# Reading a minibinder's interface with an SGNH esterase

The starting design is a 78-residue minibinder that lays its first strand alongside a strand of its target, the SGNH hydrolase-type esterase domain-containing protein from Lactobacillus porci.

Target sequence, possibly a single domain: MAAGLPASKKLVLIGLGTNGYLEKSTITQTVKELKGREIYWINNNVDRDWEESNNELIAEAAKKYKNVHMIDWKNASMDHDEWFADGIHPTEDGIKAMTTLVARTILVDEGLKKF

Starting design: LDLEIFFDPGQVPSMEVPLDPDTGVHLRYRYDPATRTALSEILDADDNVLRRRTLDYTNRTVTNTDEDGNTITLPLPR

In silico complex, binder last:
């Protein structure tokens, strides 16, 4: 066993809320079960009734919990119809854009914490 | 960095995320609709698997396999 193991950064990327209403109790339980992790929760851009409510709950969690960070996919993607096949599921270009946003957000946040 | 991914099943078919540009450590994620499972791997710059996670949406489990081959299966949240 290696001596002197460093404190590891343990991250979780969550993309939940695209296929139904989230409940606040579900978010609270998820954050509780992931105590000790940095949680990056992607909000939603879906042509569905639950989009607004779910994005509000995700934003509230990011304000309430210090270890919850929202990735604002909705704002980044709202003017890019070509990133969506059916208003819900991303195209190949949509996945590339989402990946770029995710990677950029995580790398910047983790780097900023080191400075 | 250790990154664990939870997407709604089928929302994202695949994704590759750089985790440490200095070392080349990265994550590869792929969802298989036929089995309703997602495979998530942490890889080094030579694509050696450092950690593997399998998400099984039918049985609602996550199976973690570390680089020594040790495996733990835990319930997947709804």
């Amino acid at each position: 066993m290696a001596a002197g193991l460093p404190a590891s950064k343990k991250l979780v990327l969550i993309g939940l809320g695209t296929n139904g209403y989230l409940e606040k109790s579900t978010i609270t339980q998820t954050v509780k079960e992931l105590k000790g992790r940095e949680i990056y929760w992607i909000n939603n851009n879906v042509d569905r009734d639950w989009e607004e409510s779910n994005n509000e709950l995700i934003a509230e969690a990011a304000k309430k919990y210090k270890n919850v960070h929202m990735i604002d996919w909705k704002n980044a993607s709202m003017d890019h119809d070509e990133w969506f096949a059916d208003g819900i599921h991303p195209t190949e270009d949509g996945i590339k854009a989402m990946t770029t946003l995710v990677a950029r957000t995580i790398l910047v946040d983790e780097g900023l914490k080191k400075f | 960095l250790d990154l664990e991914i939870f997407f709604d099943p089928g929302q994202v078919p695949s994704m590759e995320v750089p985790l440490d540009p200095d070392t080349g450590v990265h994550l590869r994620y792929r969802y298989d609709p036929a089995t309703r499972t997602a495979l998530s791997e942490i890889l080094d710059a030579d694509d050696n698997v450092l950690r593997r996670r399998t998400l099984d949406y039918t049985n609602r489990t996550v199976t973690n396999t570390d680089e020594d081959g040790n495996t733990i299966t835990l319930p997947l949240p709804r």

Binder D2, E4 and F6 form backbone hydrogen bonds along target L11, L13 and G15, and binder D8 bonds to the loop beyond. Binder M15, V17 and P18, on the second strand, rest against the target helix carrying M98, T99 and A103.

All structures and binding outcomes here are computed, not measured. Each mutant makes swaps in the running best binder, initially the starting design, and they carry forward only where stated.

## The first strand and its neighbours

What follows from F to N at position 7, D to Y at 8 and P to Y at 21?

Prediction: Binding is expected to be severely impaired. Binder F7 normally meets target G15 and I42, D8 bonds to target G17 and T18, and P21 touches target L107. The mutant cannot be placed reliably, so the decisive loss is unknown.

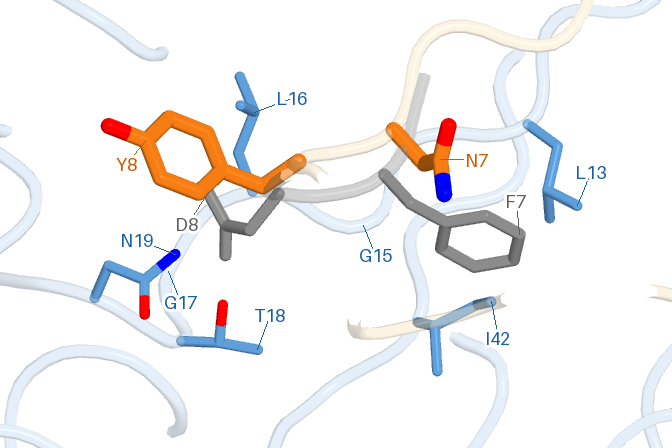
D to Y at 8 and F to N at 7 (old side chains gray, new orange), beside target G15, T18 and I42 (blue). Each close-up shows one of several predicted models, with close polar atoms joined by dashes; the text counts only contacts that most of the models share.

What about F to H at position 7 with P to A at 21?

Prediction: The pair is predicted to be very harmful. No dependable binding arrangement emerges. Histidine keeps a ring but may be too polar beside target I42, though the proline swap could also matter.

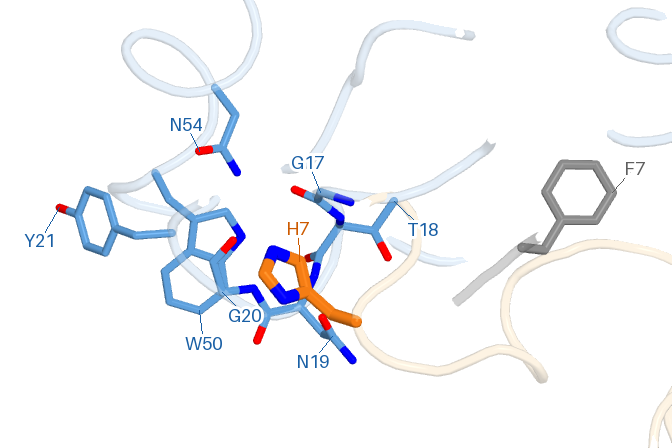
F to H at 7, overlaid on the earlier pose, near target T18, Y21 and W50.

How does F to K at position 7 fare with V to A at 17?

Prediction: Modelled binding suffers greatly. The placement is again uncertain. Lysine brings charge to a nonpolar contact and alanine offers less to target A103; either could be responsible.

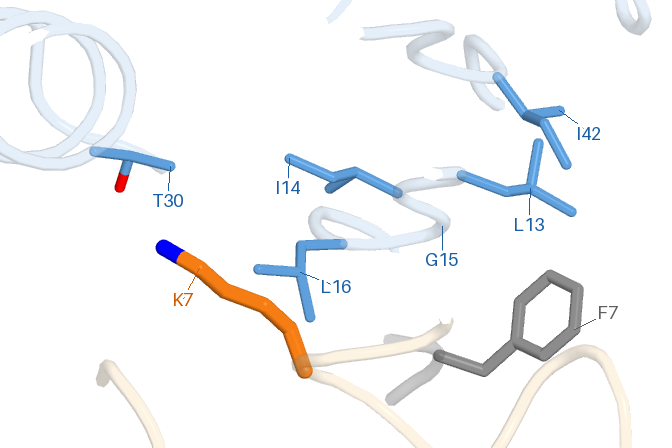
F to K at 7, overlaid on the earlier pose, near target L13, G15 and I42.

## The N-terminus and the helix-facing side

What do L to R at position 1 and Q to N at 11 do?

Prediction: They are predicted to impair binding. Binder R1 still touches target L11 and adds E110. Binder N11 keeps target T18 but loses glutamine's hydrogen bond to the target I88 backbone, perhaps because it is shorter.

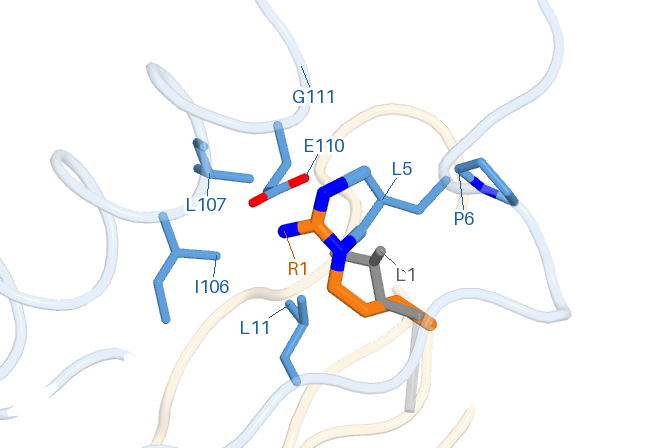
L to R at 1, with target L11 and E110.

What about L to M at position 1, S to G at 14 and P to S at 33?

Prediction: This mutant is predicted to be neutral. Methionine takes over leucine's contact with target L11. Binder position 14 only grazes target I95 either way, and position 33 has no lasting contact.

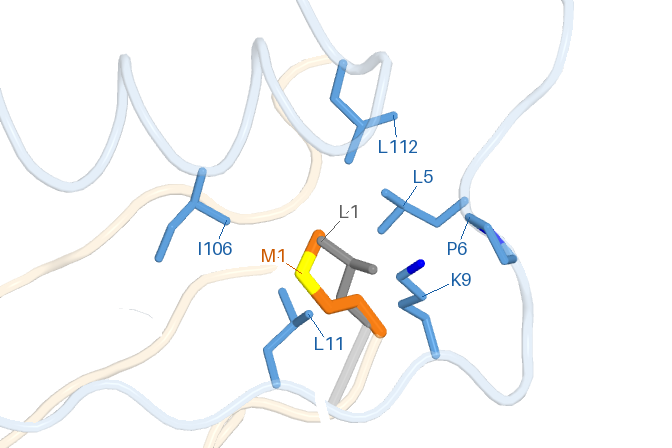
L to M at 1, with target L11, I106 and L112.

How do S to A at position 14, E to N at 16 and V to L at 17 fare?

Prediction: They are predicted to be harmless, with no clear gain. Binder L17 reaches target V102 as well as A103, while binder L3 loses target I106. The other swapped positions stay at the interface's fringe.

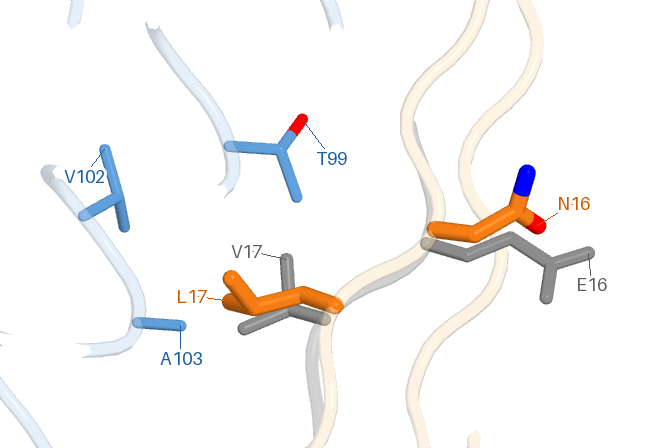
V to L at 17 and E to N at 16, with target T99, V102 and A103.

What follows from D to N at position 2, Q to Y at 11 and V to L at 17?

Prediction: The modelled interface improves, making this the running best. Binder Y11 trades the bond to target I88 for packing against P90 and M98, surfaces that plausibly suit a ring. Binder N2 preserves strand pairing, L17 adds target V102, and binder R53 no longer sits near the like-charged target R37. No single swap can be credited.

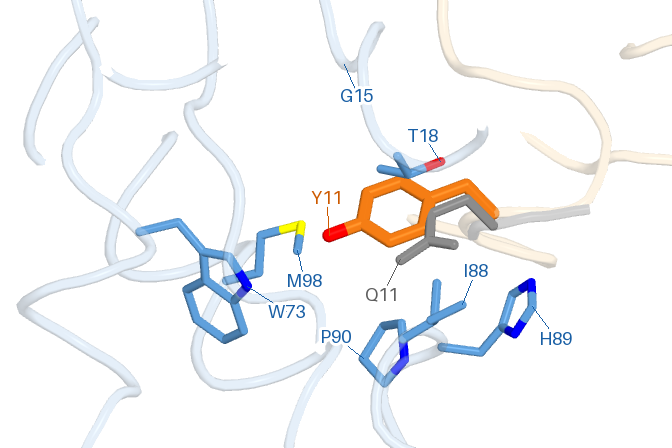
Q to Y at 11, with target T18, I88, P90 and M98.

What about M to N at position 15, L to H at 17 and E to M at 67?

Prediction: The swaps are predicted to be highly deleterious. No reliable placement results. Binder M15 and L17 normally cover target M98, T99, V102 and A103, so polar replacements probably suit this helix poorly. Binder E67 has no lasting contact to lose.

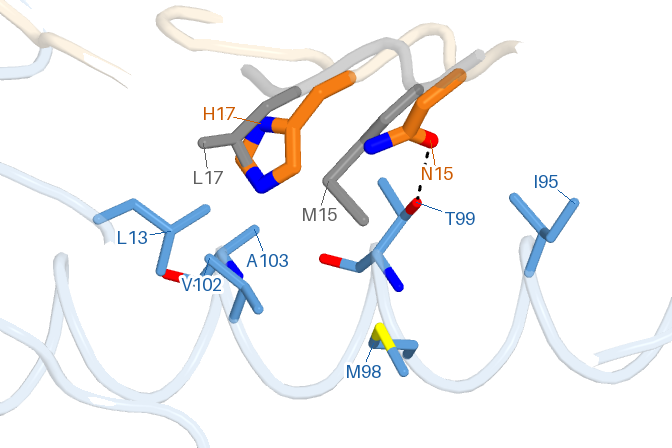
L to H at 17 and M to N at 15, with target M98, T99, V102 and A103.

What do L to M at position 1, S to H at 14 and M to E at 15 do?

Prediction: The modelled interface deteriorates sharply. Binder H14 and E15 gain hydrogen bonds to target E92 and T99. However, binder position 15 loses target M98, position 1 loses target L112, and V12 leaves target I95. The new bonds apparently cannot replace that nonpolar packing.

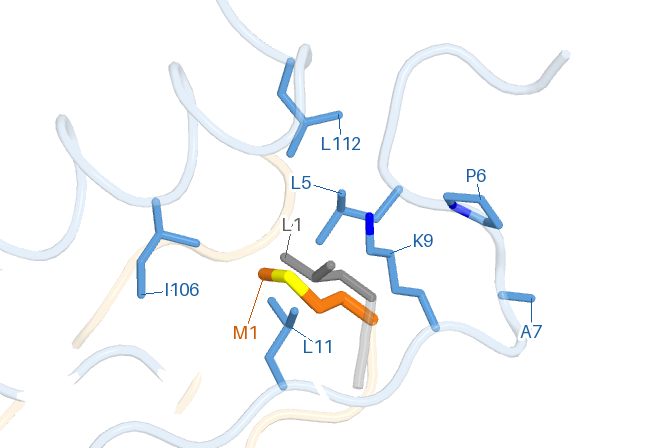
L to M at 1, with target K9, L11 and L112.

## The loops and the C-terminal strand

How do F to Y at position 6, V to D at 12 and D to E at 68 fare?

Prediction: They are predicted to impair binding severely. In the running best, binder F6 lies on target V12, binder V12 on target I95, and binder D68 forms a salt bridge with target K10. Charge beside I95 may be costly, but the mutant's placement is too uncertain to tell.

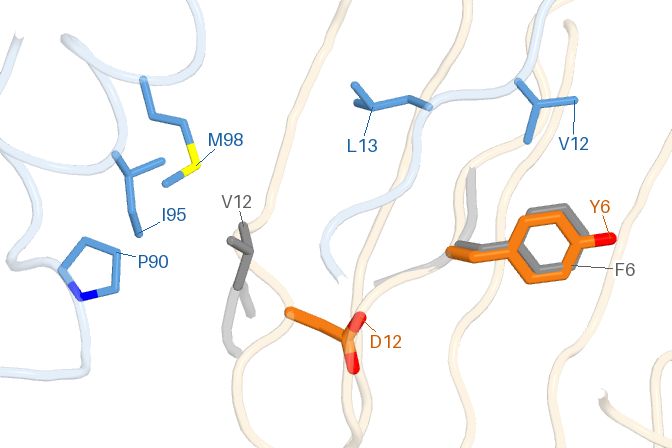
F to Y at 6 and V to D at 12, with target V12, P90 and I95.

What about I to L at position 5, L to W at 17 and L to Y at 74?

Prediction: The combination is predicted to be very harmful. Binder L5 keeps target L13, and W17 spreads onto target T99 and I106. Yet the binder shifts: its M15 leaves target M98, and position 74 loses target T30, E33 and L34. The larger rings may not fit.

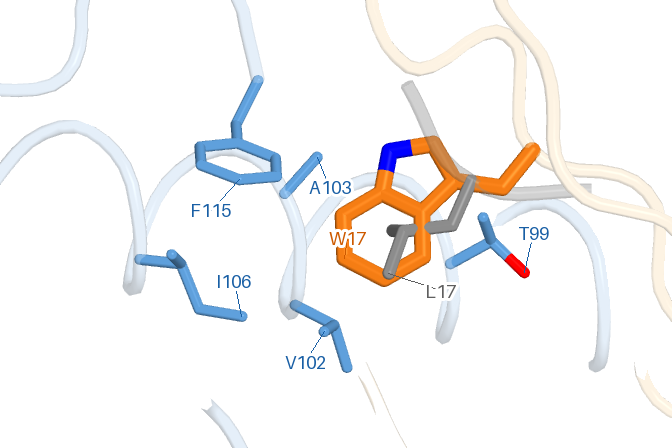
L to W at 17, with target T99, V102, A103 and I106.

What follows from L to Y at position 1, D to L at 68 and T to V at 73?

Prediction: The modelled interface deteriorates. Each swap removes something that may matter: packing on target L11 and L112, the salt bridge to target K10, and a backbone hydrogen bond to target E33, respectively.

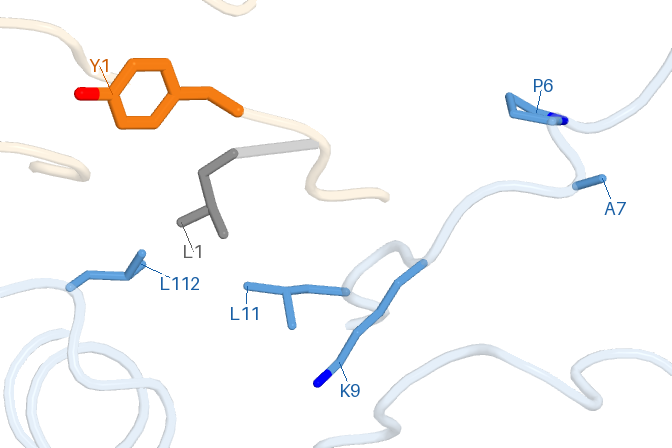
L to Y at 1, with target L11 and L112.

What do L to M at position 1, V to I at 12 and S to H at 14 do?

Prediction: The mutant is predicted to be beneficial and becomes the running best. Binder M1 adds target I106, and I12 moves from target I95 to P90 and M98. Binder H14 covers I95 and hydrogen-bonds to target E92. M1 and H14 also appear in the unfavorable mutant carrying E15, suggesting that the difference lies in keeping M15, adding I12, or both.

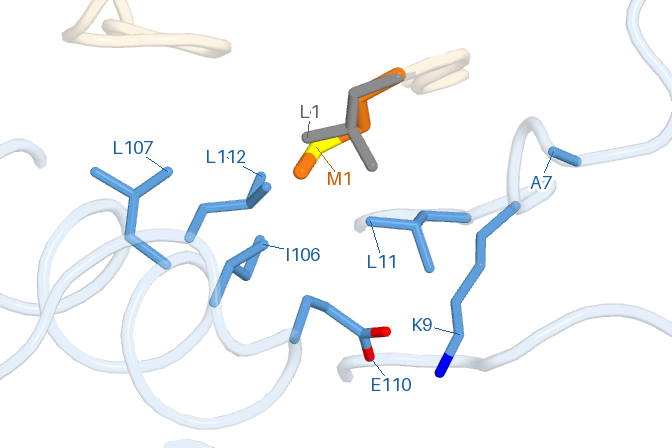
L to M at 1, with target L11, I106 and L112.

How do F to T at position 7, L to W at 74 and L to V at 76 fare?

Prediction: They are predicted to be strongly deleterious. The binder shifts, its T7 keeping target G15 but losing L13. Binder W74 only brushes the helix that leucine packs against, and V76 loses target L16. Side-chain size may matter at any of these sites.

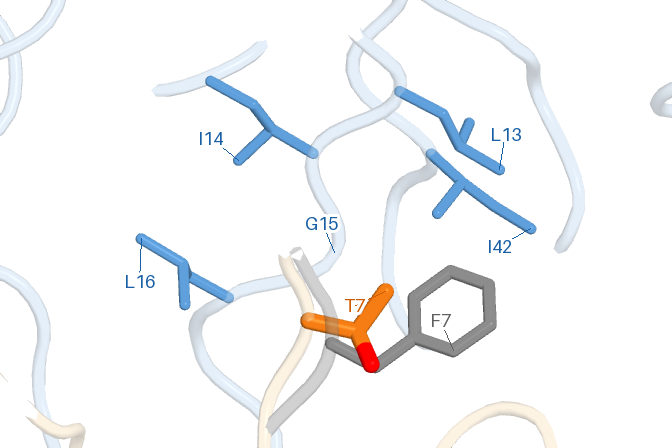
F to T at 7, with target L13, G15 and I42.

## The paired strands and the adjoining helix

What about L to N at position 3 with P to G at 18?

Prediction: The modelled interface deteriorates greatly. Binder N3 bonds to the target backbone at K9 and L11 but gives up leucine's packing on target V12 and L13. Binder G18 leaves target A103, the pose moves, and binder N2 unpairs from target L11. Lost nonpolar support is a plausible cause.

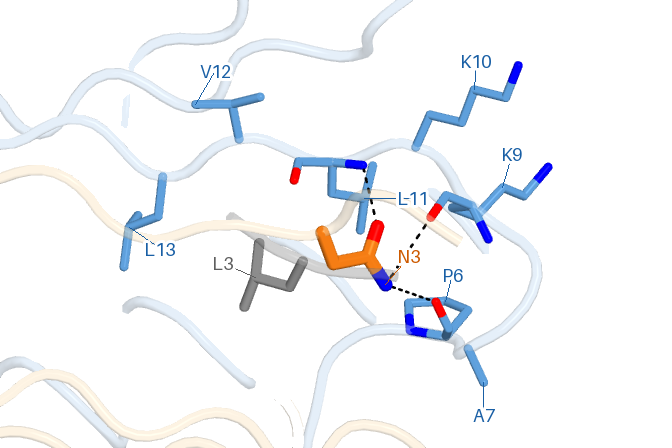
L to N at 3, with target K9, L11, V12 and L13.

What follows from N to R at position 2, I to T at 5 and L to N at 17?

Prediction: Binding is expected to be much weaker. Binder R2 keeps the strand pairing but lies against the like-charged target K10, whose salt bridge to binder D68 disappears. Binder T5 still touches target L13, while N17 bonds to target T99 and loses V102. Repulsion and reduced nonpolar contact may both contribute.

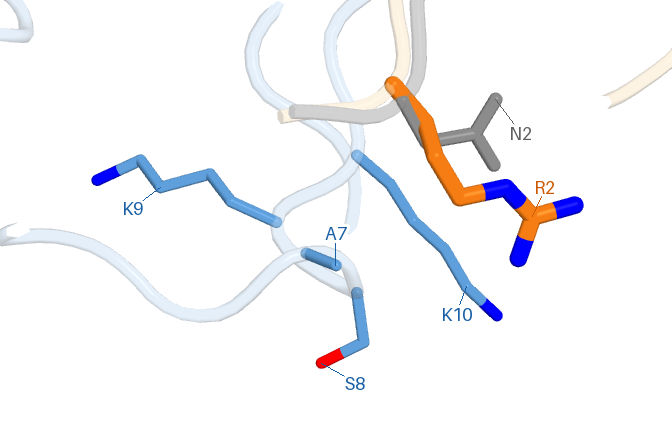
N to R at 2, with target K9 and K10.

What do N to T at position 2 and D to E at 56 do?

Prediction: The pair is predicted to be helpful and joins the running best. Binder T2 keeps the backbone bonds to target K9 and L11, and position 56 still makes no lasting contact. Binder E4 gains target V12 and binder P77 gains target L16 and G17, although salt bridges to target K10 and R37 vanish. Threonine's preference for strands may help, but the contacts do not settle the cause.

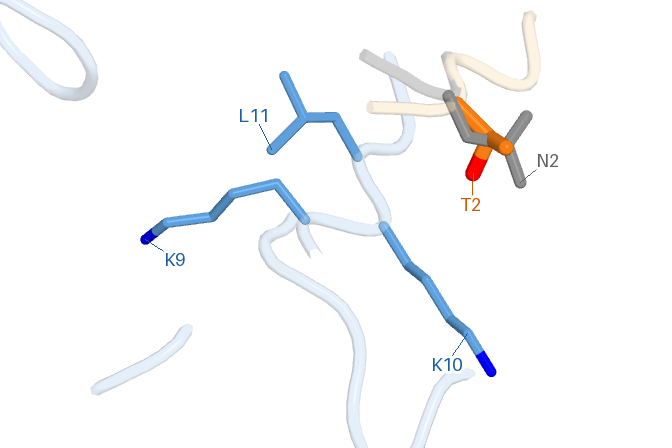
N to T at 2, with target K9, K10 and L11.

How do T to N at position 2, H to N at 14 and L to I at 17 fare?

Prediction: They are predicted to be neutral, so the running best stands. Binder N2 and N14 lose bonds to target K9 and E92, respectively. Binder I17 adds target T99, and binder I12 and M15 reach target I95, possibly compensating.

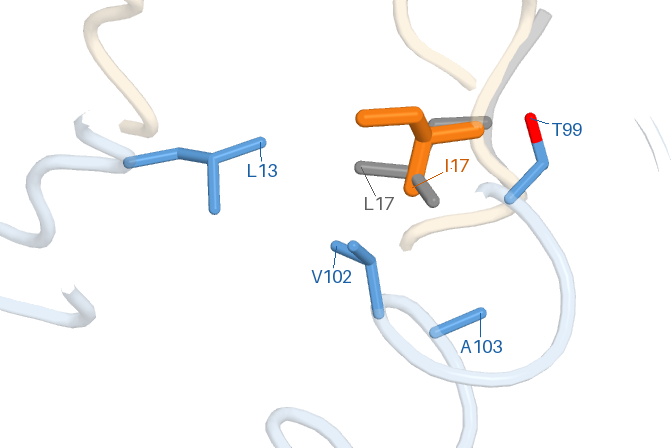
L to I at 17, with target T99, V102 and A103.

## The whole interface

The best design overall carries M1, T2, Y11, I12, H14, L17 and E56, and its modelled interface is confidently placed and far better than the starting one.

Final design: MTLEIFFDPGYIPHMELPLDPDTGVHLRYRYDPATRTALSEILDADDNVLRRRTLEYTNRTVTNTDEDGNTITLPLPR

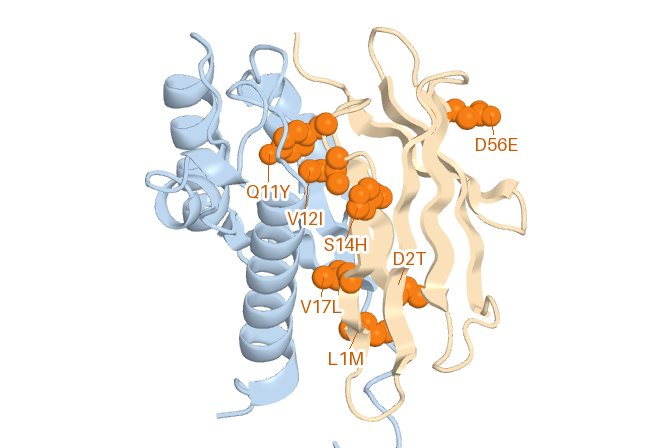
The final complex, with the target pale blue, the binder pale orange and side chains that differ from the start as orange spheres.

The predictions favor a first strand whose backbone pairs along target K9 to G15, with nonpolar side chains at binder positions 3, 5 and 6, phenylalanine at 7, and D8 bonding to the target loop. Methionine or leucine suits position 1, and a small uncharged residue suits position 2.

Around target P90 and the following helix, they favor binder Y11, I12 and M15, with a medium aliphatic side chain at 17. Binder H14 can bond to target E92 but appears replaceable. Leucine at binder position 74 fits against target T30, E33 and L34.

Because swaps come in groups, these preferences remain inferences. The predictions argue against polar or charged replacements at binder positions 3, 7, 12, 15 and 17, and against bulky rings at 1, 17 and 74. They favor preserving snug nonpolar packing over trading it for hydrogen bonds.